# Side-chain swaps in a nanobody against a tRNA adenosine deaminase-associated protein

Target, a tRNA adenosine deaminase-associated protein from Micromonosporaceae: MSYFAAAVVRDAGGWTAAEVNLRGVTDVDEVADRLRDVEPDADLSLLFVEADDAYLVILRLDEGEDLRVFGSDSAYAEESRLGALLVGDLKGSVTGFDDTEEPRPGTGTADDDSEQPAVDPEADPVGDADILADLGIPAQRLLRLCAHEGMLPADVTSEVCQVLGCADEVEELRGI

Starting nanobody (VHH): EVQLVESGGGLVQAGGSLRLSCVASGITISGDALAWYRQPPGNERDWVATIDGGDTYYADSVKGRFTVSRDNAKNTLYLQMNSLEPEDTATYYCWDYDNKIWGQGTLVTVSS

Computed backbone of the complex, before any changes:
Amino acid sequence: MSYFAAAVVRDAGGWTAAEVNLRGVTDVDEVADRLRDVEPDADLSLLFVEADDAYLVILRLDEGEDLRVFGSDSAYAEESRLGALLVGDLKGSVTGFDDTEEPRPGTGTADDDSEQPAVDPEADPVGDADILADLGIPAQRLLRLCAHEGMLPADVTSEVCQVLGCADEVEELRGI
Amino acid sequence: EVQLVESGGGLVQAGGSLRLSCVASGITISGDALAWYRQPPGNERDWVATIDGGDTYYADSVKGRFTVSRDNAKNTLYLQMNSLEPEDTATYYCWDYDNKIWGQGTLVTVSS
């Protein structure tokens, strides 16, 4: 199981990005501590955890407090210890979404020659789908990005960071 | 060649109104998700409003005062700003989510 974890944090001087090492974490509060330590004075801190080209988890702190978590697919909790730690206590339905009875886009998942490593139309998003709503990404758009066929977790991170204005900072982290 | 150009900014007294326009050239914005953002002096860019299909979304600070709309025939996004407050002073930018392009910005100054 491989993952890439990038923090983007905002303070009075602008955005800072840093890769975060999650080795050895034992619970989600320790992950929040590592995110907070990137810049303790940040007014907004986001952690993007991209796993196996299939799963995205977003964690958010506001002024180092009020941890919020969104996962693109609850299946991550069953496939890794880190996934269980990040999203395992979240319910199978997203908050901020009125009811999830609307049909998922089912196109592309029935095609047996299709590669779908990043998007699973049967994905079960969990947690706070409004996690980026006040930043210009309403829950519906976040869910569509995560469900869009052909989108990798890294592609979703990139779209979010372009909207926030910190995409260059994150791309520098990947340039290694 | 491909660009978004904002206009309609200026100096207005508190309580006044302005209408911003964002005209696209070199691309068609009909059907795209579009947004307005603003950057107050010395601060980071903040989200203001989004239009996506038939849905509109607003930041809490502007709900009830600002209205986002578009005119596809003119390839233009609008922001109607009413009941302006000094805290609305910023450079306003338009953003196209689908083409991933920012406009150049238009300055709005609200005096007390």

The site is mostly helical, with a loop running from target Gly136 to Pro138. It offers exposed backbone at Leu135 and Gly136, nonpolar surface at Pro138 and Val163, positive charge at Arg141 and Arg144, and negative charge at Glu159. Both chains are numbered sequentially, without an antibody scheme.

In the starting nanobody, framework residues Tyr37 and Trp47 meet the target around Leu135, while Tyr37, Trp95, Tyr97 and Trp102 gather around target Val163. CDR2 reaches target Pro138, Gln140 and Arg144, and CDR3 reaches target Arg141 and Glu159.

All structures and binding changes here come from computer prediction, with no laboratory measurement. Each mutant is built on and compared with the baseline, the best design up to that point.

## Ala33 to Gly, Tyr57 to Arg, Tyr97 to Val

Swapping Ala33 to Gly, Tyr57 to Arg and Tyr97 to Val gives a large predicted loss. In the baseline, Tyr57 of CDR2 rests on target Pro138 and hydrogen-bonds to Gln140. Tyr97 of CDR3 lies against target Arg141 and Val163 and bonds to the Gly136 backbone, while Ala33 of CDR1 only grazes Arg141. The mutant cannot be placed reliably on the target. Removing both rings is a plausible cause, but no swap can be blamed individually.

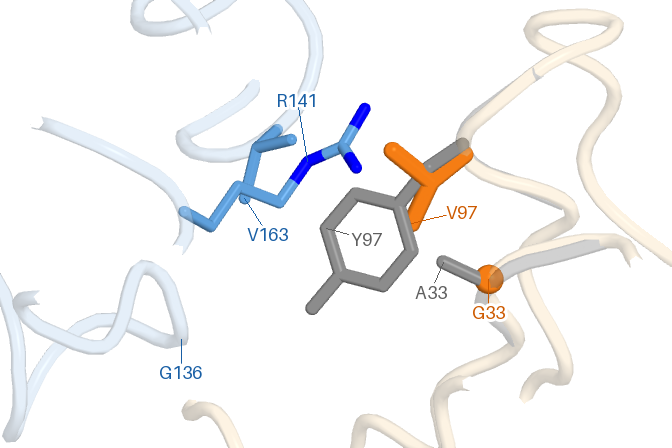
Tyr97 to Val and Ala33 to Gly are overlaid on the baseline pose near target Gly136, Arg141 and Val163, with old side chains gray, new ones orange and target residues blue. In every panel, a dashed line is a polar contact in that particular model; the description keeps to bonds found in a majority of the models.

## Tyr97 to Phe

With Tyr97 to Phe alone, computed binding is essentially unchanged, and the baseline keeps Tyr. Phe lacks the hydroxyl and gives up the hydrogen bond to target Gly136, but it stays against Arg141 and Val163 and also meets Ile137. Binder Thr50 now bonds to the Gly136 backbone, which may help explain why the hydroxyl seems dispensable.

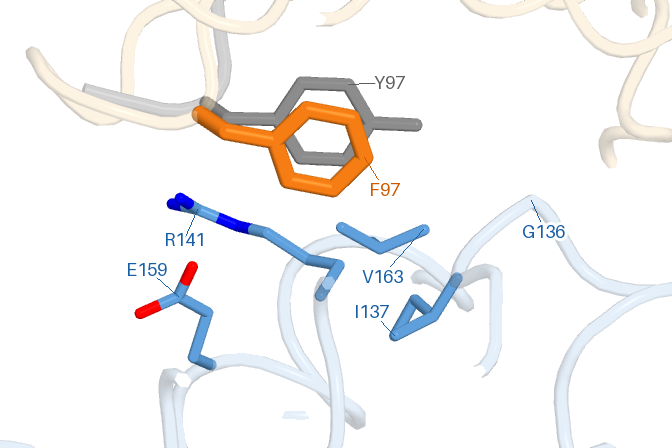
Tyr97 to Phe is shown among target Gly136, Ile137, Arg141, Glu159 and Val163.

## Lys100 to Leu

The Lys100 to Leu mutant is predicted to bind worse. This CDR3 lysine lies along target Glu159 and forms a salt bridge with it. Leu still touches the glutamate but cannot pair with its charge, suggesting that the positive tip supplies something that contact alone does not.

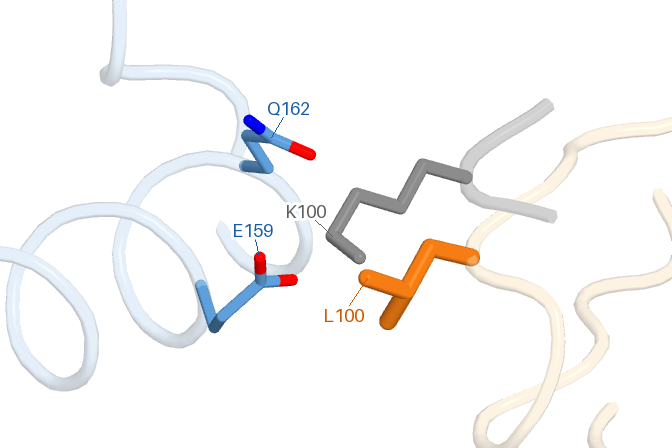
Lys100 to Leu appears beside target Glu159 and Gln162.

## Asp55 to Glu, Tyr57 to Ser, Trp95 to Phe

Computed binding goes down sharply with Asp55 to Glu, Tyr57 to Ser and Trp95 to Phe. Asp55 in CDR2 only brushes target Gln140, whereas Tyr57 covers target Pro138 and Trp95 in CDR3 leans on target Val163. Shrinking both aromatic residues could uncover those nonpolar spots, though the mutant's modelled position is too uncertain to confirm this.

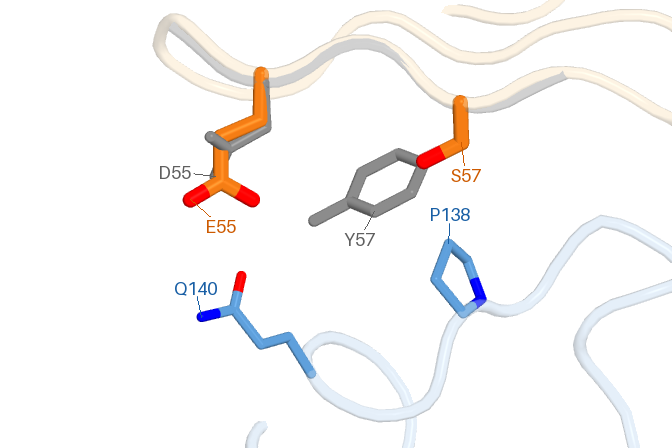
Tyr57 to Ser and Asp55 to Glu are overlaid on the baseline pose by target Pro138 and Gln140.

## Thr28 to Asp, Ala33 to Glu, Tyr57 to Phe

Combining Thr28 to Asp, Ala33 to Glu and Tyr57 to Phe makes predicted binding much weaker. Thr28 in CDR1 has no lasting contact to lose. Glu33 puts a longer side chain near target Arg141, and Phe57 lacks the hydroxyl with which Tyr can bond to target Gln140. Either could matter, but no dependable complex emerges to distinguish them.

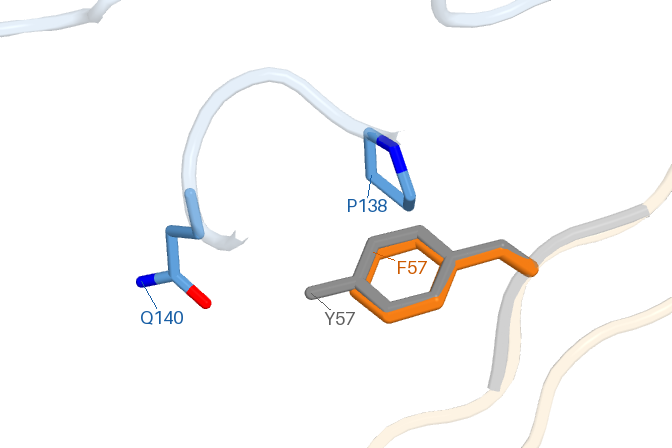
Tyr57 to Phe is set on the baseline pose next to target Pro138 and Gln140.

## Asp52 to Tyr, Tyr97 to Trp, Lys100 to Gln

A large predicted loss follows Asp52 to Tyr, Tyr97 to Trp and Lys100 to Gln. The swaps remove the charges that pair Asp52 of CDR2 with target Arg144 and Lys100 with target Glu159, and they enlarge the ring beside target Arg141 and Val163. Lost pairing and crowding are both possible causes, since the new contacts cannot be modelled with confidence.

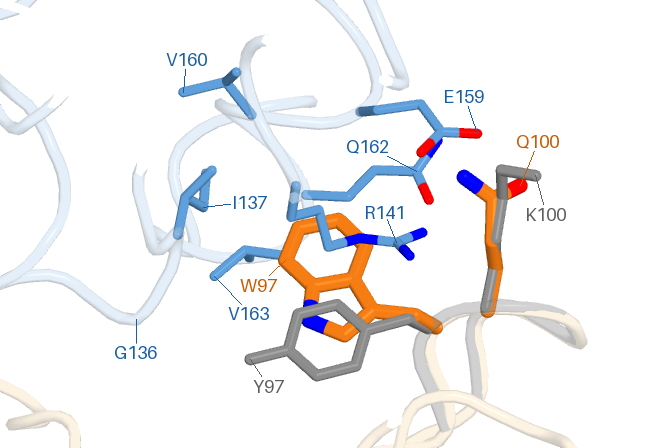
Tyr97 to Trp and Lys100 to Gln are overlaid on the baseline pose near target Ile137, Arg141, Glu159 and Val163.

## Tyr97 to Glu

On its own, Tyr97 to Glu is predicted to bind far worse. A flexible acid replaces the ring that lay against target Arg141 and Val163, and the nanobody no longer takes up a reliable position. Although Arg141 is a potential partner, this spot also borders the target's nonpolar Val163 and acidic Glu159, so it probably suits a ring much better than a negative charge.

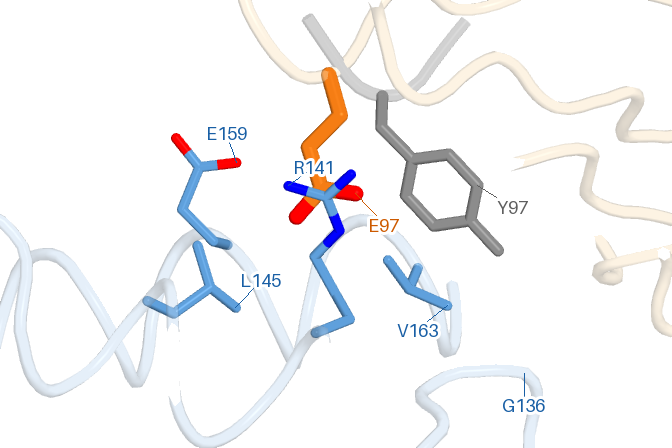
Tyr97 to Glu is drawn with target Gly136, Arg141, Leu145, Glu159 and Val163.

## Ile29 to Phe, Asp52 to Ile, Trp95 to Tyr

Together, Ile29 to Phe, Asp52 to Ile and Trp95 to Tyr give a predicted gain, and all three enter the baseline. Position 52 trades its salt bridge with target Arg144 for nonpolar contact with Pro138, whose ring is a natural partner for Ile. Tyr95 keeps the contact with target Val163, and position 29 in CDR1 has no steady partner before or after. The clearest change in contacts is at 52, but its share of the gain is not isolated.

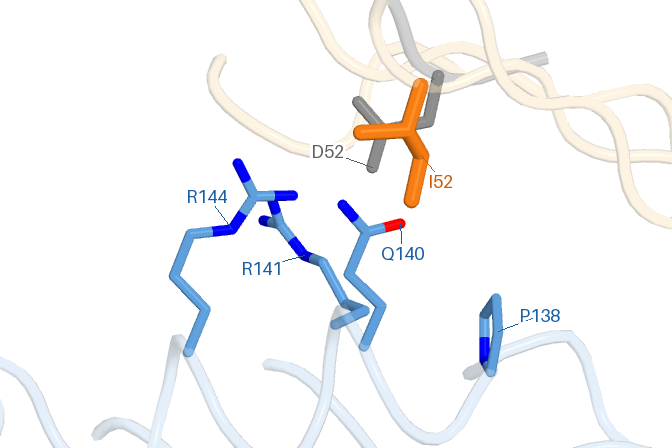
Asp52 to Ile is shown with target Pro138, Gln140, Arg141 and Arg144.

## Ala33 to Gln, Tyr57 to Trp

Against the new baseline, Ala33 to Gln with Tyr57 to Trp makes predicted binding weaker. Gln33 lies against target Arg141 and hydrogen-bonds to it, but the baseline's salt bridge between that arginine and binder Asp98 disappears. Trp57 touches target Pro138 and Gln140 without the hydrogen bond that Tyr made. The lost polar links may outweigh the new one.

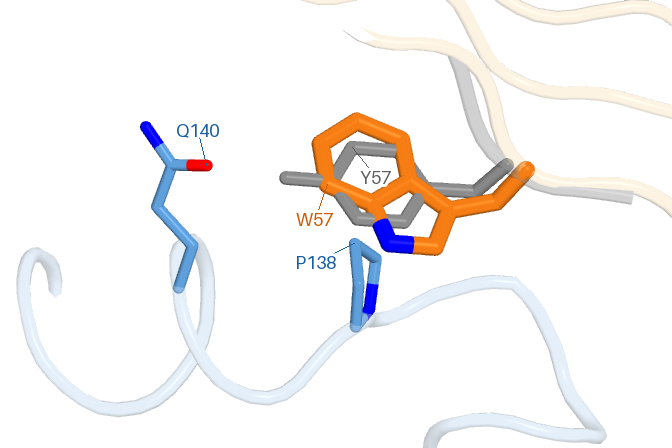
Tyr57 to Trp appears next to target Pro138 and Gln140.

## Ala33 to Phe, Tyr57 to Arg

The mutant carrying Ala33 to Phe and Tyr57 to Arg is predicted to bind much worse. Phe adds bulk where Ala only skimmed target Arg141. Arg57 replaces the ring on target Pro138 and brings positive charge toward a region that already holds arginines. Crowding and repulsion are both conjectures, because the mutant has no trustworthy placement.

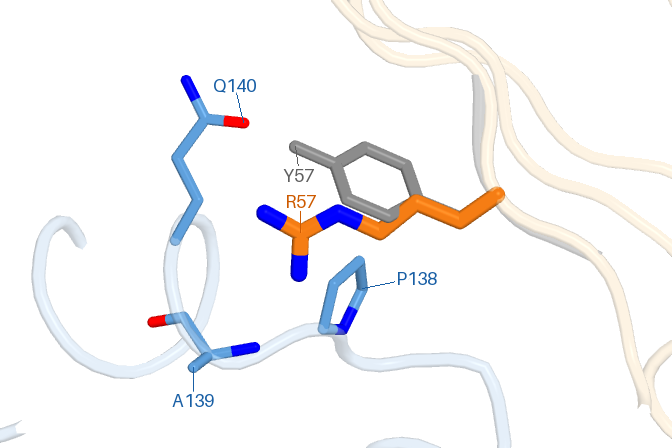
Tyr57 to Arg is overlaid on the baseline pose beside target Pro138, Ala139 and Gln140.

## Tyr57 to Arg, Asp98 to Glu

Pairing Tyr57 to Arg with Asp98 to Glu sends computed binding steeply down. Asp98 in CDR3 forms a salt bridge with target Arg141, and Glu would hold the same charge farther out. The new contacts are unresolved. Arg57 recurs in large predicted losses, which casts suspicion on it, although it is always accompanied by other swaps.

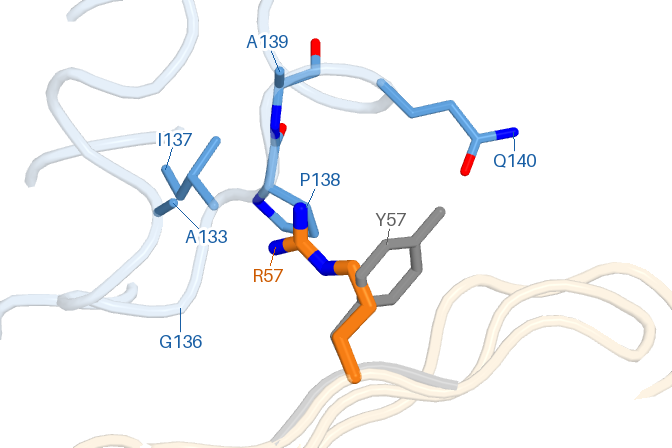
Tyr57 to Arg is set on the baseline pose near target Ala133 and the stretch from Gly136 to Gln140.

## Ala33 to Asp

Computed binding goes up with Ala33 to Asp, and the swap joins the baseline. Where Ala hardly reached target Arg141, Asp sits against it and forms salt bridges with both Arg141 and Arg144. Binder Thr50 also comes into contact with target Pro138. The likely benefit is charge matching: Arg144 regains an acidic partner, while Ile52 remains in the binder.

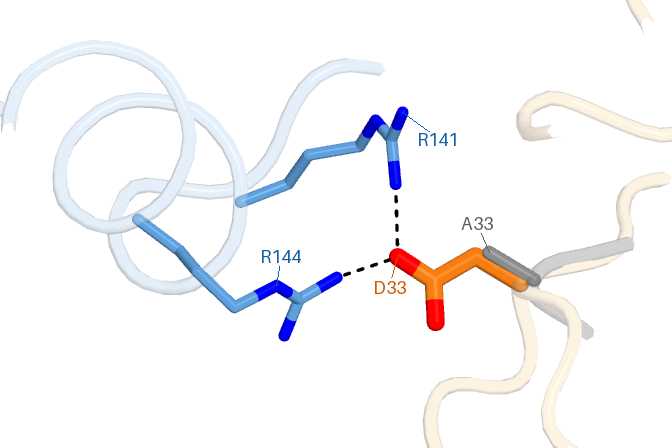
Ala33 to Asp is shown facing target Arg141 and Arg144.

## Asp55 to Ile, Tyr57 to Trp, Tyr95 to Asn

Swapping Asp55 to Ile, Tyr57 to Trp and Tyr95 to Asn brings a large predicted loss. Position 55 stays at the fringe of target Gln140. Trp57 retains contact with target Pro138 but drops the bond to Gln140, and the small, polar Asn95 has no steady hold on target Val163. The contacts point to positions 57 and 95 without separating their effects.

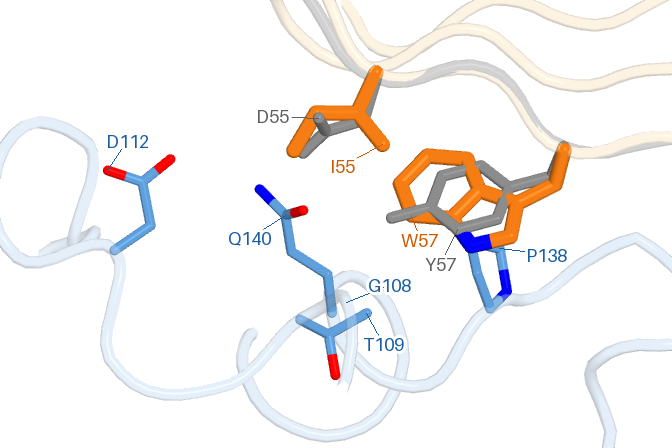
Tyr57 to Trp and Asp55 to Ile are shown near target Pro138 and Gln140, with the baseline binder overlaid on the mutant's pose.

## Tyr57 to Thr, Tyr97 to Ser, Asp98 to Glu

Predicted binding is far weaker with Tyr57 to Thr, Tyr97 to Ser and Asp98 to Glu. Thr and Ser keep hydroxyl groups but probably cannot cover target Pro138 and Val163 as the rings did, and Glu lengthens the acid paired with target Arg141. This reading rests on the old contacts, as the mutant complex is too uncertain to interpret.

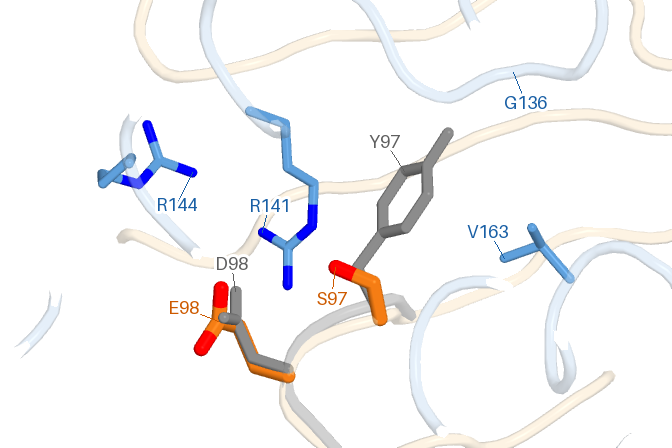
Tyr97 to Ser and Asp98 to Glu are overlaid on the baseline pose by target Gly136, Arg141, Arg144 and Val163.

## Asp33 to Glu

Asp33 to Glu alone produces a large predicted loss. Glu still forms salt bridges with target Arg141 and Arg144, but it no longer nestles against Arg141. Its extra methylene may spoil a close fit and add flexibility, though this modest change in contacts does not fully explain the size of the drop. Matching the charge appears insufficient here.

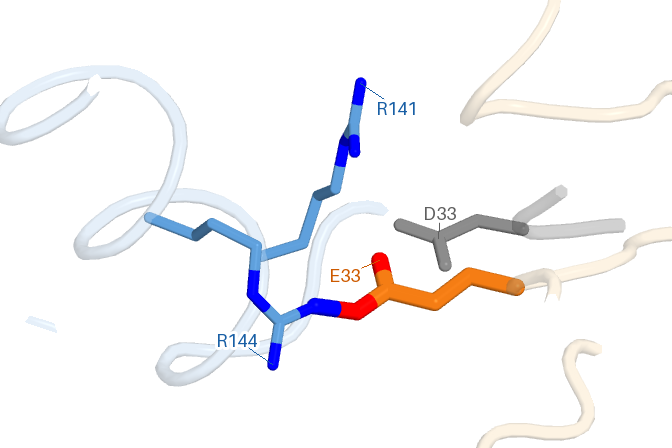
Asp33 to Glu is drawn beside target Arg141 and Arg144.

## Tyr57 to Arg, Tyr97 to Leu

With Tyr57 to Arg and Tyr97 to Leu, the nanobody is predicted to bind far worse. Arg57 makes only glancing contact with target Ala133 and Pro138, and the bond to Gln140 is gone. Leu97 stays against target Arg141 and adds a backbone hydrogen bond to it, but lets go of Gly136 and Val163. Binder Ile52 also reaches Arg141. More contact with this arginine apparently cannot repay what both rings supplied.

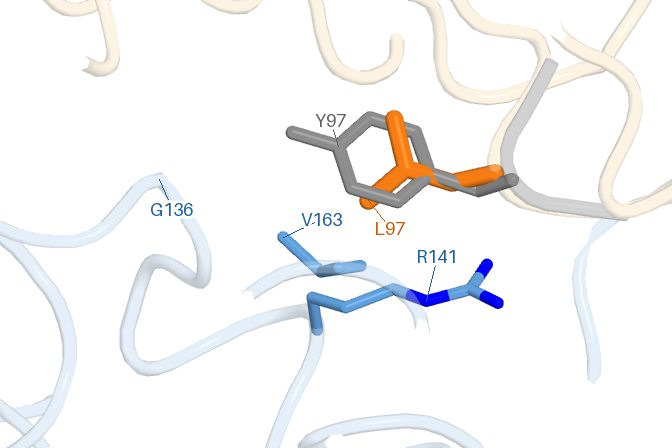
Tyr97 to Leu appears with target Gly136, Arg141 and Val163.

## Tyr57 to Leu

The single swap Tyr57 to Leu takes computed binding down sharply. Leu still touches target Pro138, but its side chain cannot hydrogen-bond to Gln140. Nearby, binder Thr50 loses contact with Pro138, while binder Ile52 gains contact with target Arg141. This mutant isolates position 57 and suggests that a nonpolar side chain is not enough: the flat ring, its hydroxyl or both seem to matter.

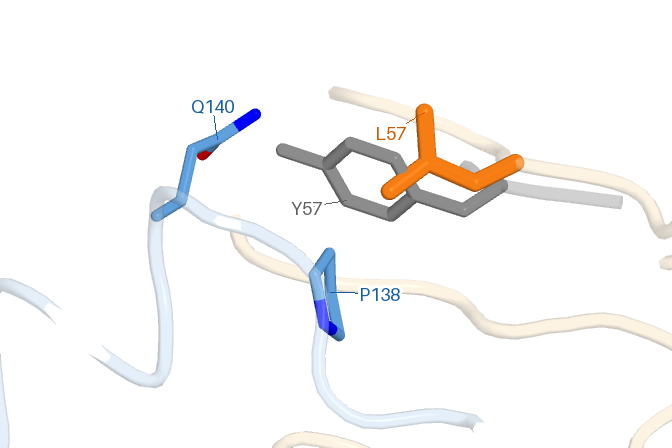
Tyr57 to Leu is shown next to target Pro138 and Gln140.

## Tyr95 to Trp, Tyr97 to Phe

Predicted binding is stronger with Tyr95 to Trp and Tyr97 to Phe, and both swaps are kept. The restored Trp95 spans target Gln162 as well as Val163, and Phe97 settles among target Ile137, Arg141, Glu159 and Val163. Binder Thr50 again takes over the bond to the target's Gly136 backbone. Binder Ile52 reaches Arg141, while binder Lys100 stops lying against Glu159.

Broader aromatic contact may explain the gain. Phe97 made no appreciable difference in the starting design, so the benefit could come from Trp95, from the pair or from their changed surroundings.

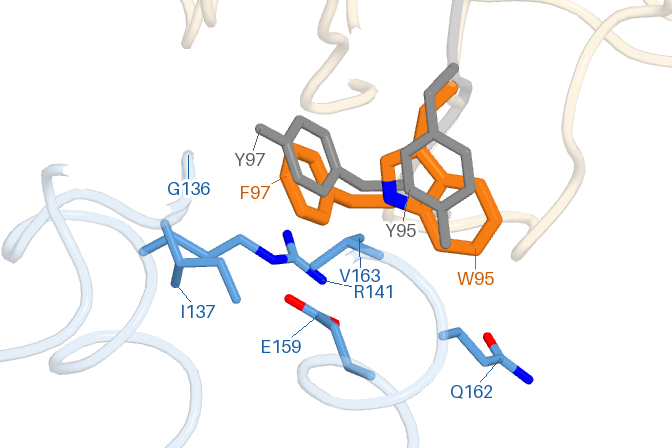
Tyr97 to Phe and Tyr95 to Trp are shown among target Gly136, Ile137, Arg141, Glu159, Gln162 and Val163.

## The resulting design and what this target wants

Best design overall: EVQLVESGGGLVQAGGSLRLSCVASGITFSGDDLAWYRQPPGNERDWVATIIGGDTYYADSVKGRFTVSRDNAKNTLYLQMNSLEPEDTATYYCWDFDNKIWGQGTLVTVSS

It differs from the start by Ile29 to Phe, Ala33 to Asp, Asp52 to Ile and Tyr97 to Phe. It is predicted to bind far better than the starting nanobody, and its interface is modelled with confidence.

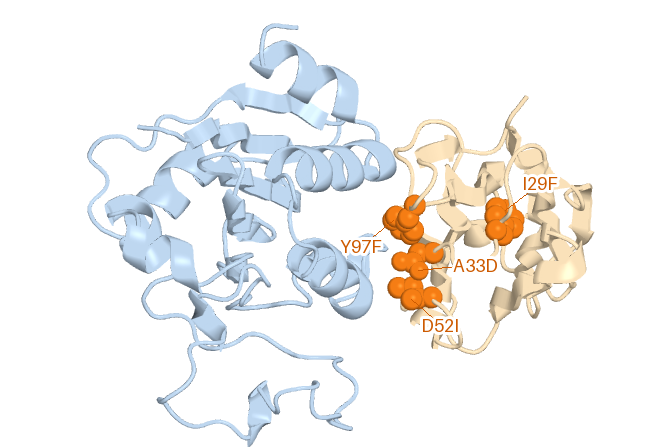
The whole final complex is shown with the target pale blue, the binder pale orange and the side chains that differ from the start as orange spheres.

The predictions favor a short acid at binder position 33, facing target Arg141 and Arg144, with binder Asp98 also pairing with Arg141. They favor Tyr at 57, where it covers target Pro138 and bonds to Gln140. Ile52 adds nonpolar contact beside it, although neither Ile52 nor Phe29 is tested alone.

Around target Val163, the predictions favor aromatic side chains: Trp or Tyr at 95 and Phe or Tyr at 97, with Trp and Phe in the best design. Binder Tyr37, Trp47, Thr50 and Trp102 complete the modelled interface, but they are never varied, so their tolerance is unknown.

The swaps to avoid are Glu at 33 or 97 and Leu at 57, each a large predicted loss on its own. Every other replacement of Tyr57 also accompanies a predicted loss, as does Asn at 95, though always with other swaps. Keeping Lys100 is prudent, because Leu there lowers computed binding in the starting design, even though the lysine is not among the final design's main contacts.